# Design review: a minibinder for Anti-silencing function protein 1

The binder covered a surface of Anti-silencing function protein 1 built mostly from beta strands, with hydrophobic patches bordered by polar loops and charged side chains. All structures and binding effects described here were computed, and none was measured.

Target sequence: MSVVSLLGVNILNNPAKFGDSYQFEITFECLEALKSDLEWKLTYVGSATSSEHDQDLDTLLVGPIPVGVNKFIFEADPPDTSKIPDAEILGVTVILLTCSYDNREFVRVGYYVNNEYDSDELNADPPPKPIFEKVRRNILAEKPRVTRFAIKWLVLGA

Starting binder, 63 residues: QEEPSYLFSKADLKNFLEVLKEIIDKTTGPKRKEILEEQYEKYEEAYNQYPENDGEEVEDESF

Predicted starting complex, target first:
Amino acid sequence: MSVVSLLGVNILNNPAKFGDSYQFEITFECLEALKSDLEWKLTYVGSATSSEHDQDLDTLLVGPIPVGVNKFIFEADPPDTSKIPDAEILGVTVILLTCSYDNREFVRVGYYVNNEYDSDELNADPPPKPIFEKVRRNILAEKPRVTRFAIKWLVLGA
Amino acid sequence: QEEPSYLFSKADLKNFLEVLKEIIDKTTGPKRKEILEEQYEKYEEAYNQYPENDGEEVEDESF
């Protein structure tokens, strides 16, 4: 049984420029008063087979958490393109939205992101050096991949 | 207290390959398609090398 349950994520600015901030509207339910804050984190994952170029984009501590349904907007920084290999900026990448309690991750939401130019001409003949300003990201918001983990909850009313 | 891993499981890679295939099938530009197919081949190779016993439960497309 989880004291906090993720009820939904609404992605407010999608599609967007690759370099735009993310705006995730997060809805969750809290069943019991908690001793500690929730930690929400967004991670850019450029490769599904290696964490070498992962980027921690932003972290937000939320608390104290009222019992009931809670909603907030997590605005997170975009990835640093200087740390992404030129050959890998186009294609499908992953962003991970995670929440932890007392340093224990209890929910992970993965989204696939299709990154392509916003013009047919550039997509047909991409330059060897990417034109970052013309890359559009499209988060596949209809296909979240949600993983839940059982953790120990530190509740006030226990 | 083991921390959960967010690294991709074999089931995660299978789902990724399915999504890539859908995107490739809808892609008409040949150079864009080549980029996606190279990505598909890389992840397919990794998928075939993963052990079968990961045990991780995968949630569907809803909360």
């Amino acid at each position: 049984m989880s004291v906090v349950s993720l009820l939904g994520v609404n992605i407010l600015n999608n599609p967007a420029k690759f370099g735009d901030s993310y705006q995730f509207e997060i809805t969750f339910e809290c069943l019991e008063a908690l001793k500690s804050d929730l930690e929400w984190k967004l991670t850019y994952v450029g490769s599904a087979t290696s964490s070498e170029h992962d980027q921690d984009l932003d972290t937000l501590l939320v608390g104290p958490i009222p019992v009931g349904v809670n909603k907030f907007i997590f605005e997170a920084d975009p990835p640093d393109t200087s740390k992404i290999p030129d050959a890998e900026i186009l294609g499908v990448t992953v962003i991970l939205l995670t929440c932890s309690y007392d340093n224990r991750e209890f929910v992970r939401v993965g989204y696939y992101v299709n990154n392509e130019y916003d013009s047919d001409e550039l997509n047909a003949d991409p330059p060897p050096k990417p034109i970052f300003e013309k890359v559009r990201r499209n988060i596949l918001a209809e296909k979240p991949r949600v993983t839940r983990f059982a953790i120990k909850w530190l509740v006030l009313g226990a | 207290q083991e921390e959960p891993s967010y690294l991709f499981s074999k089931a995660d890679l299978k789902n990724f390959l399915e999504v890539l295939k859908e995107i490739i099938d809808k892609t008409t530009g040949p150079k864009r398609k080549e980029i996606l197919e190279e990505q598909y081949e890389k992840y397919e190779e990794a998928y075939n090398q993963y052990p079968e016993n990961d045990g991780e439960e995968v949630e569907d497309e809803s909360f």

Each round made replacements in the parent sequence, meaning the best design up to that point.

## The helical face and N-terminal loop

Round 1 examined Asn15Phe/Arg32Asn/Gln39Val, and the result was a large predicted loss of binding. In the parent sequence, Asn15 hydrogen-bonded to target Tyr112, Arg32 formed a salt bridge with target Glu116, and Gln39 bonded to the backbone of target Val92. Removing these polar anchors together may explain the loss, but the variant could not be placed reliably.

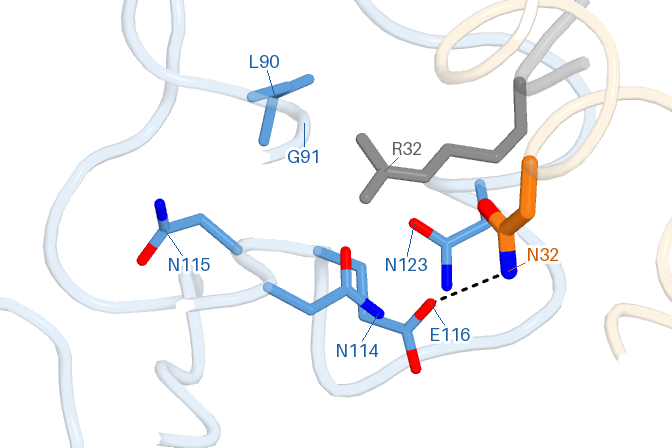
Arg32Asn near target Asn114, Asn115 and Glu116, with the old side chain gray, the new one orange and target residues blue. Only one of the repeated predictions is pictured each time, with dashes for its possible hydrogen bonds; only those that persist from model to model count as bonds in the text.

In round 2, the Pro4Met/Tyr43Thr variant was predicted to bind about as strongly as the parent sequence. Binder Tyr43 had rested against the target loop from Ser47 to Thr49, whereas Thr43 and Met4 only grazed target Thr49. The contacts did not explain why this was tolerated.

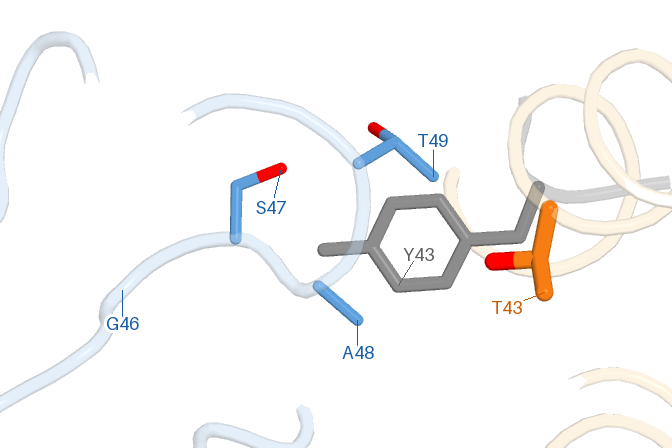
Tyr43Thr beside target Ser47, Ala48 and Thr49.

Phe8Tyr/Gln39Asn/Glu59Lys, placed in the parent sequence in round 3, shifted predicted binding unfavorably. Binder position 8 lost its packing against target Ala48 and Val94, and the shorter Asn39 bonded to the target backbone at Ala87 instead of Val92. A new hydrogen bond from Lys59 to target Thr147 apparently did not compensate.

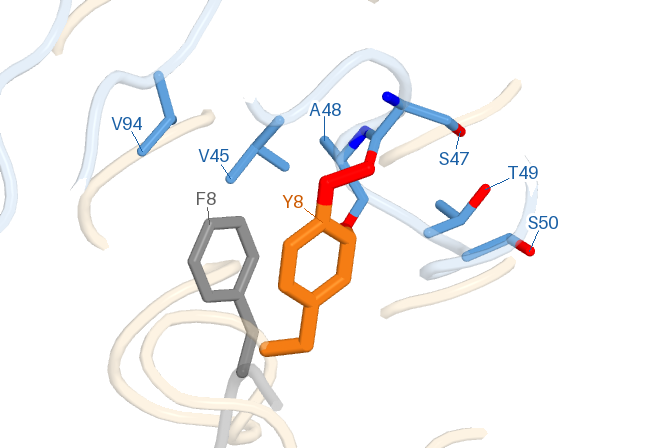
Phe8Tyr near target Val45, Ala48 and Val94.

Modeling of round 4 suggested that, with Ala11Val/Phe16Ile, the binder lost much of its affinity. Binder Phe16 had spanned target Ala48, Val92, Val94 and Tyr112, but Ile16 reached only Tyr112. Val11 lost the backbone hydrogen bond to target Arg145. Both new residues were beta-branched, which may also have strained the first helix.

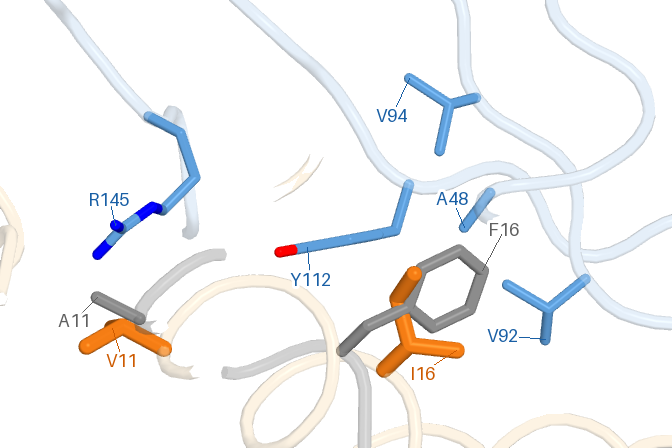
Ala11Val/Phe16Ile with target Val92, Val94, Tyr112 and Arg145.

Round 5 swapped in Tyr6Glu/Phe16His/Val19Ile, and the binder ended up weaker in the prediction. Glu6 gave up the contact with target Leu96, while His16 kept target Val92 and Tyr112 but lost Ala48 and Val94. Reduced hydrophobic burial was a plausible cause, although Ile19 newly reached target Leu140.

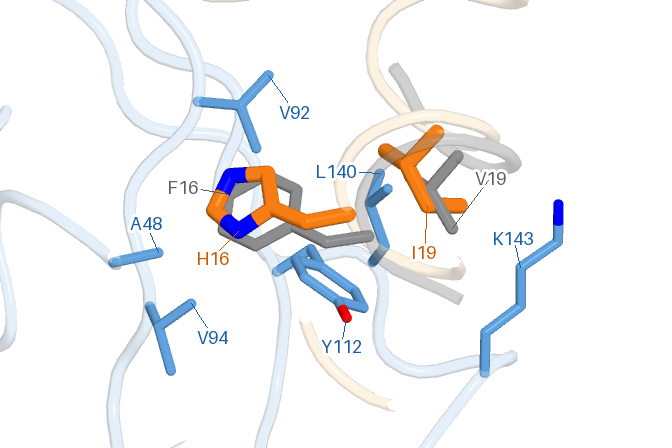
Phe16His/Val19Ile with target Val92, Tyr112 and Leu140.

## The binder strand and second helix

Round 6 examined Glu59Val/Asp60Thr, and the result was a predicted gain in binding. Both acidic residues had merely brushed the target. Val59 now packed against target Arg145, while Thr60 paired backbone to backbone with target Val146 and hydrogen-bonded to Arg148. Valine and threonine favor extended conformations, which probably helped the strands pair. Both replacements were carried forward.

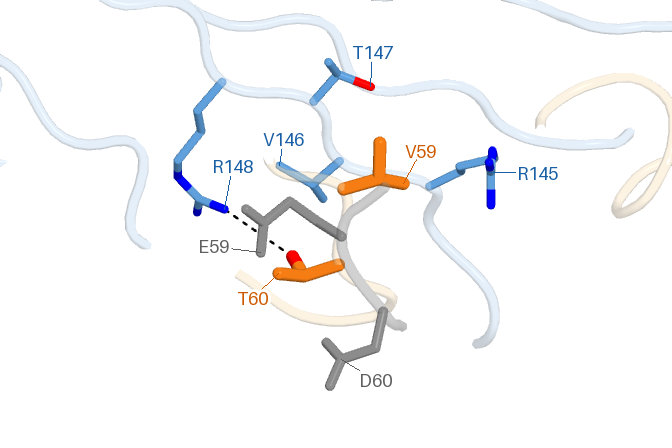
Glu59Val/Asp60Thr along target Arg145 to Arg148.

The Lys42Gln/Tyr43Met variant of round 7 was expected to bind about as strongly as the new parent sequence. Gln42 made no lasting contact, and Met43 only skimmed target Ala48, losing the tyrosine's backbone partner there. As in round 2, the ring appeared dispensable.

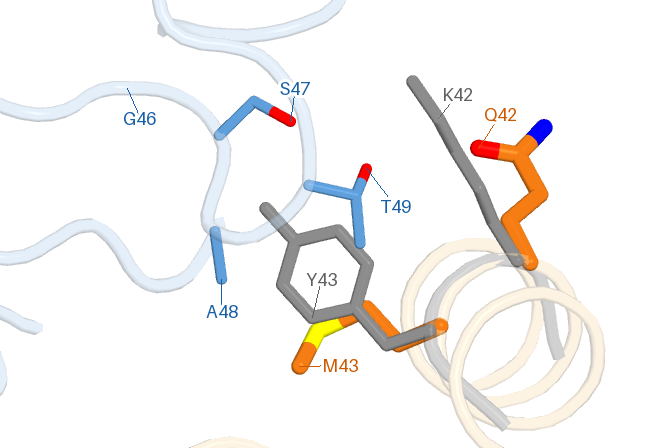
Lys42Gln/Tyr43Met beside target Gly46 to Thr49.

## The central patch and terminal segments

In round 8, Phe16Leu/Glu22Leu/Phe63Trp shifted computed binding sharply for the worse. Leu16 lost target Ala48 and Val94, and Leu22 could not keep the salt bridge to target Lys143. Trp63 touched the same target residues as Phe63, so the visible damage lay elsewhere, though the larger ring was never tested alone.

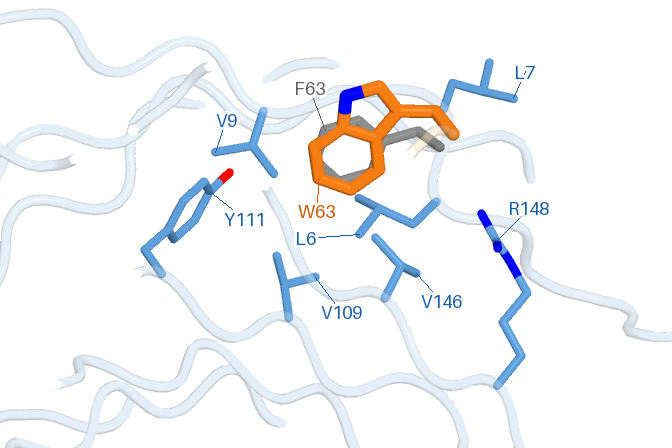
Phe63Trp among target Leu6, Val9, Val109 and Val146.

Modeling of round 9 suggested that, with Glu57Leu/Val59Pro/Glu61Lys, the binder roughly retained its affinity. The pose shifted, packing against target Arg145, Thr147 and Phe149 at the replaced positions disappeared, and binder Thr60 no longer paired with target Val146. These losses left the neutral outcome unexplained.

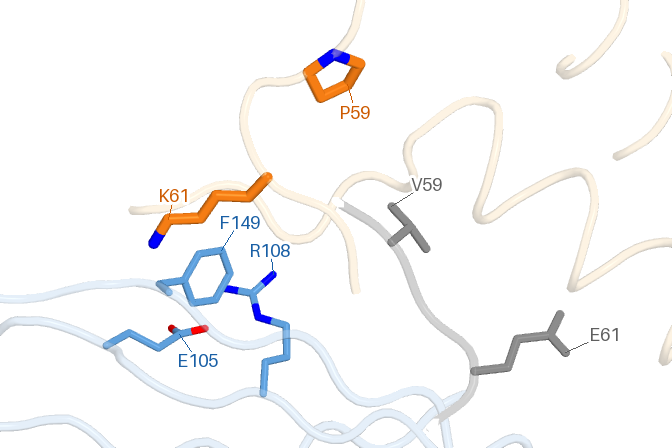
Val59Pro/Glu61Lys with target Glu105, Arg108 and Phe149, the old binder overlaid on the new pose.

With Glu3Asp/Leu7Met/Phe63Tyr swapped in for round 10, predicted binding ended up much like that of the parent sequence. Tyr63 kept the hydrophobic contacts of Phe63 and added hydrogen bonds to target Tyr111 and, through its backbone, Arg148. Met7 loosened the packing against target Leu96, and Asp3 stayed free, so gains and losses may have canceled.

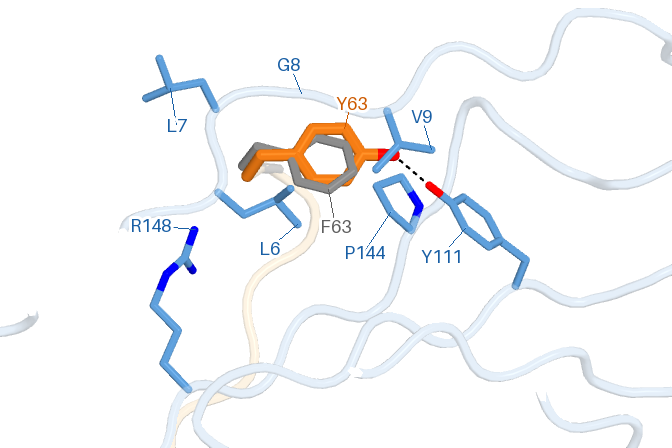
Phe63Tyr with target Val9, Tyr111 and Arg148.

Round 11 examined Phe8Tyr/Glu57Asp, and the result was predicted parity with the parent sequence. Tyr8 kept target Ala48 but lost Val45 and Val94, while Asp57 kept target Thr147 but lost Phe149. Those lost contacts seemed to matter little here.

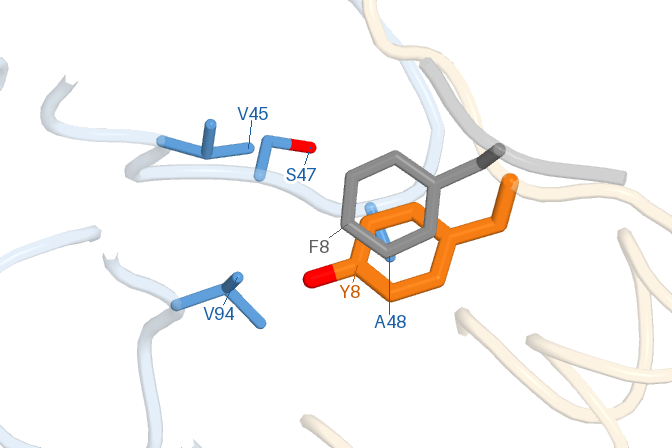
Phe8Tyr near target Val45, Ala48 and Val94.

## The target's serine-rich loop and neighboring strands

The Ser5Asn/Gly29Ser variant of round 12 was predicted to bind more strongly. Binder Ser5 had scarcely reached target Ser51. Asn5 hydrogen-bonded to target Asp54 and the backbones of Ser47 and Ser50, while Ser29 only brushed target Asn123 and Ala124. An amide both donates and accepts hydrogen bonds, which probably suited this polar loop, although neither replacement was isolated. Both were kept.

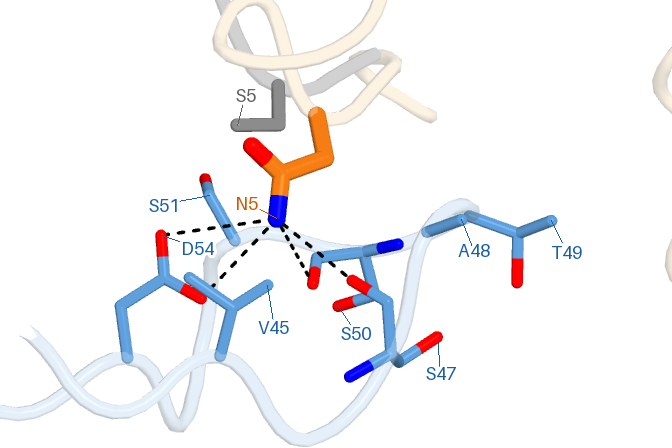
Ser5Asn with target Ser47, Ser50, Ser51 and Asp54.

Phe8Leu/Phe16Gln/Val58Glu, placed in that parent sequence in round 13, shifted predicted binding favorably. Leu8 preserved the packing against target Val45, Ala48 and Val94. Gln16 kept its contacts with target Tyr112 and exchanged its other packing for a hydrogen bond to the backbone of target Val92. Glu58 lost backbone pairing with target Arg148, while binder Glu3 gained pairing with target Thr49 and Ser50. The new hydrogen bonds may have outweighed the losses, and all three replacements were carried forward.

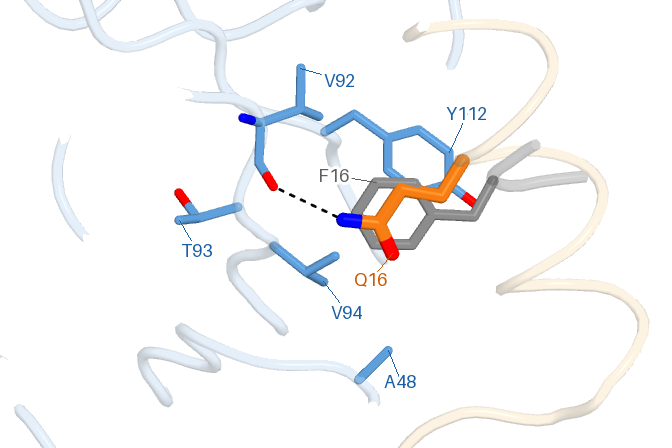
Phe16Gln with target Val92, Val94 and Tyr112.

## The rim of the interface

Modeling of round 14 suggested that, with Pro4Arg/Arg32Met/Leu36Arg, the binder lost affinity. Met32 lay against target Asn123 and Pro126, abandoning the arginine's bonds to Asn114, Asn115 and Glu116. Arg36 took over target Asn114 and Glu116 but not the Asn115 backbone, and Arg4 paired with the backbone of target Thr49. The relocated arginine seemed an incomplete substitute.

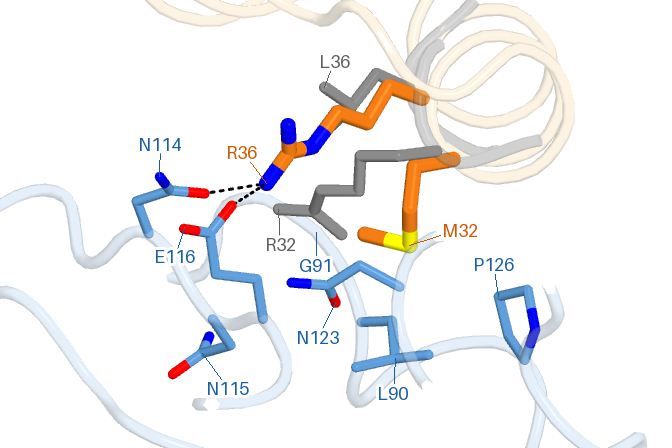
Arg32Met/Leu36Arg with target Asn114, Glu116, Asn123 and Pro126.

Round 15 swapped in Leu7Asn/Lys42Glu, leaving a binder predicted to be weaker. Both positions kept their packing and added hydrogen bonds, to target Asp54 and Thr49 respectively, while binder Val19 lost target Val92. The contacts gave no clear explanation, though stripping water from Asn7 beside target Leu96 may have been costly.

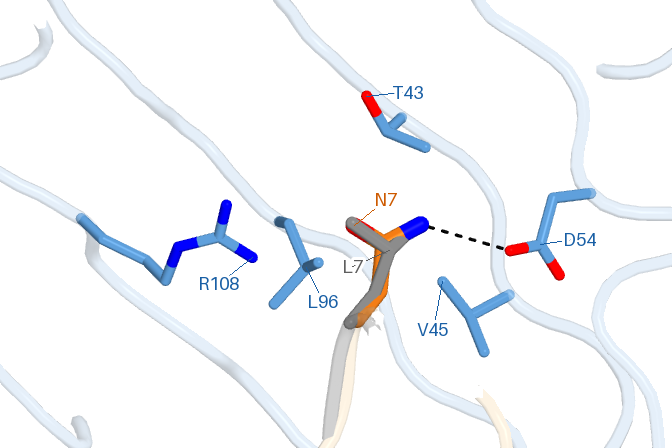
Leu7Asn with target Asp54, Leu96 and Arg108.

Round 16 examined Ile23Lys/Glu61Ile, and the result was a large predicted loss. Binder Ile23 had packed against target Asn114, whereas Glu61 hardly met target Pro144. A charge at the packed position may have been disruptive, but there was no reliable pose to check this against.

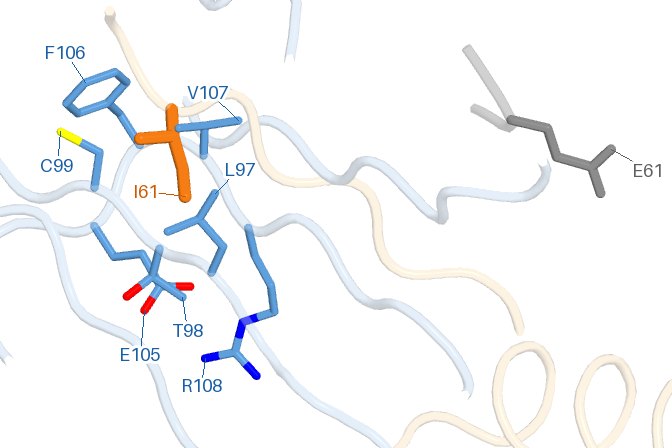
Glu61Ile with target Glu105, Phe106 and Arg108, the variant overlaid on the earlier design's pose.

## The whole interface

The best design came from round 13 and was predicted to bind far better than the start. It carried Ser5Asn/Phe8Leu/Phe16Gln/Gly29Ser/Val58Glu/Glu59Val/Asp60Thr.

Final sequence: QEEPNYLLSKADLKNQLEVLKEIIDKTTSPKRKEILEEQYEKYEEAYNQYPENDGEEEVTESF

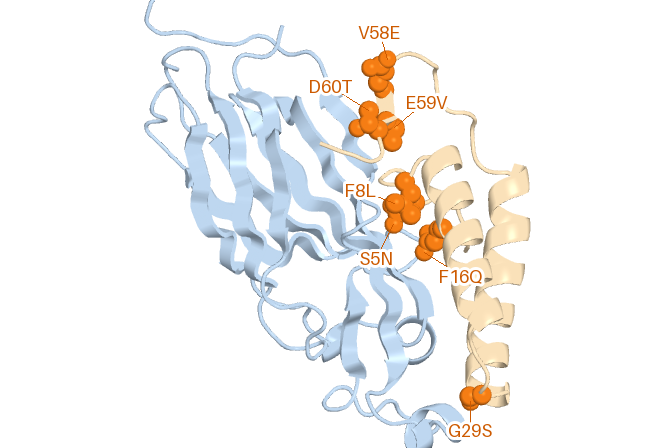
The final complex, with the target pale blue, the binder pale orange and side chains that differ from the start as orange spheres.

Near the binder's N-terminus, the predictions favored an amide at position 5 for the target's serine-rich loop, and leucines at 7 and 8 for the patch around target Val94 and Leu96. In the helices, they favored Gln16 and Gln39 bonding to the backbone of target Val92, nonpolar Ile23, and Glu22 and Arg32 opposite target Lys143 and Glu116. Toward the C-terminus, they favored strand-forming residues at binder positions 59 and 60. Position 63 packed broadly as phenylalanine or tyrosine, though only aromatics were tried, and position 43 tolerated losing its ring.

The predictions argued against isoleucine, leucine or histidine at binder position 16, shortening Gln39, removing Arg32, and introducing Asn7 or Lys23. Because every round combined replacements, each of these single-position preferences remained an inference.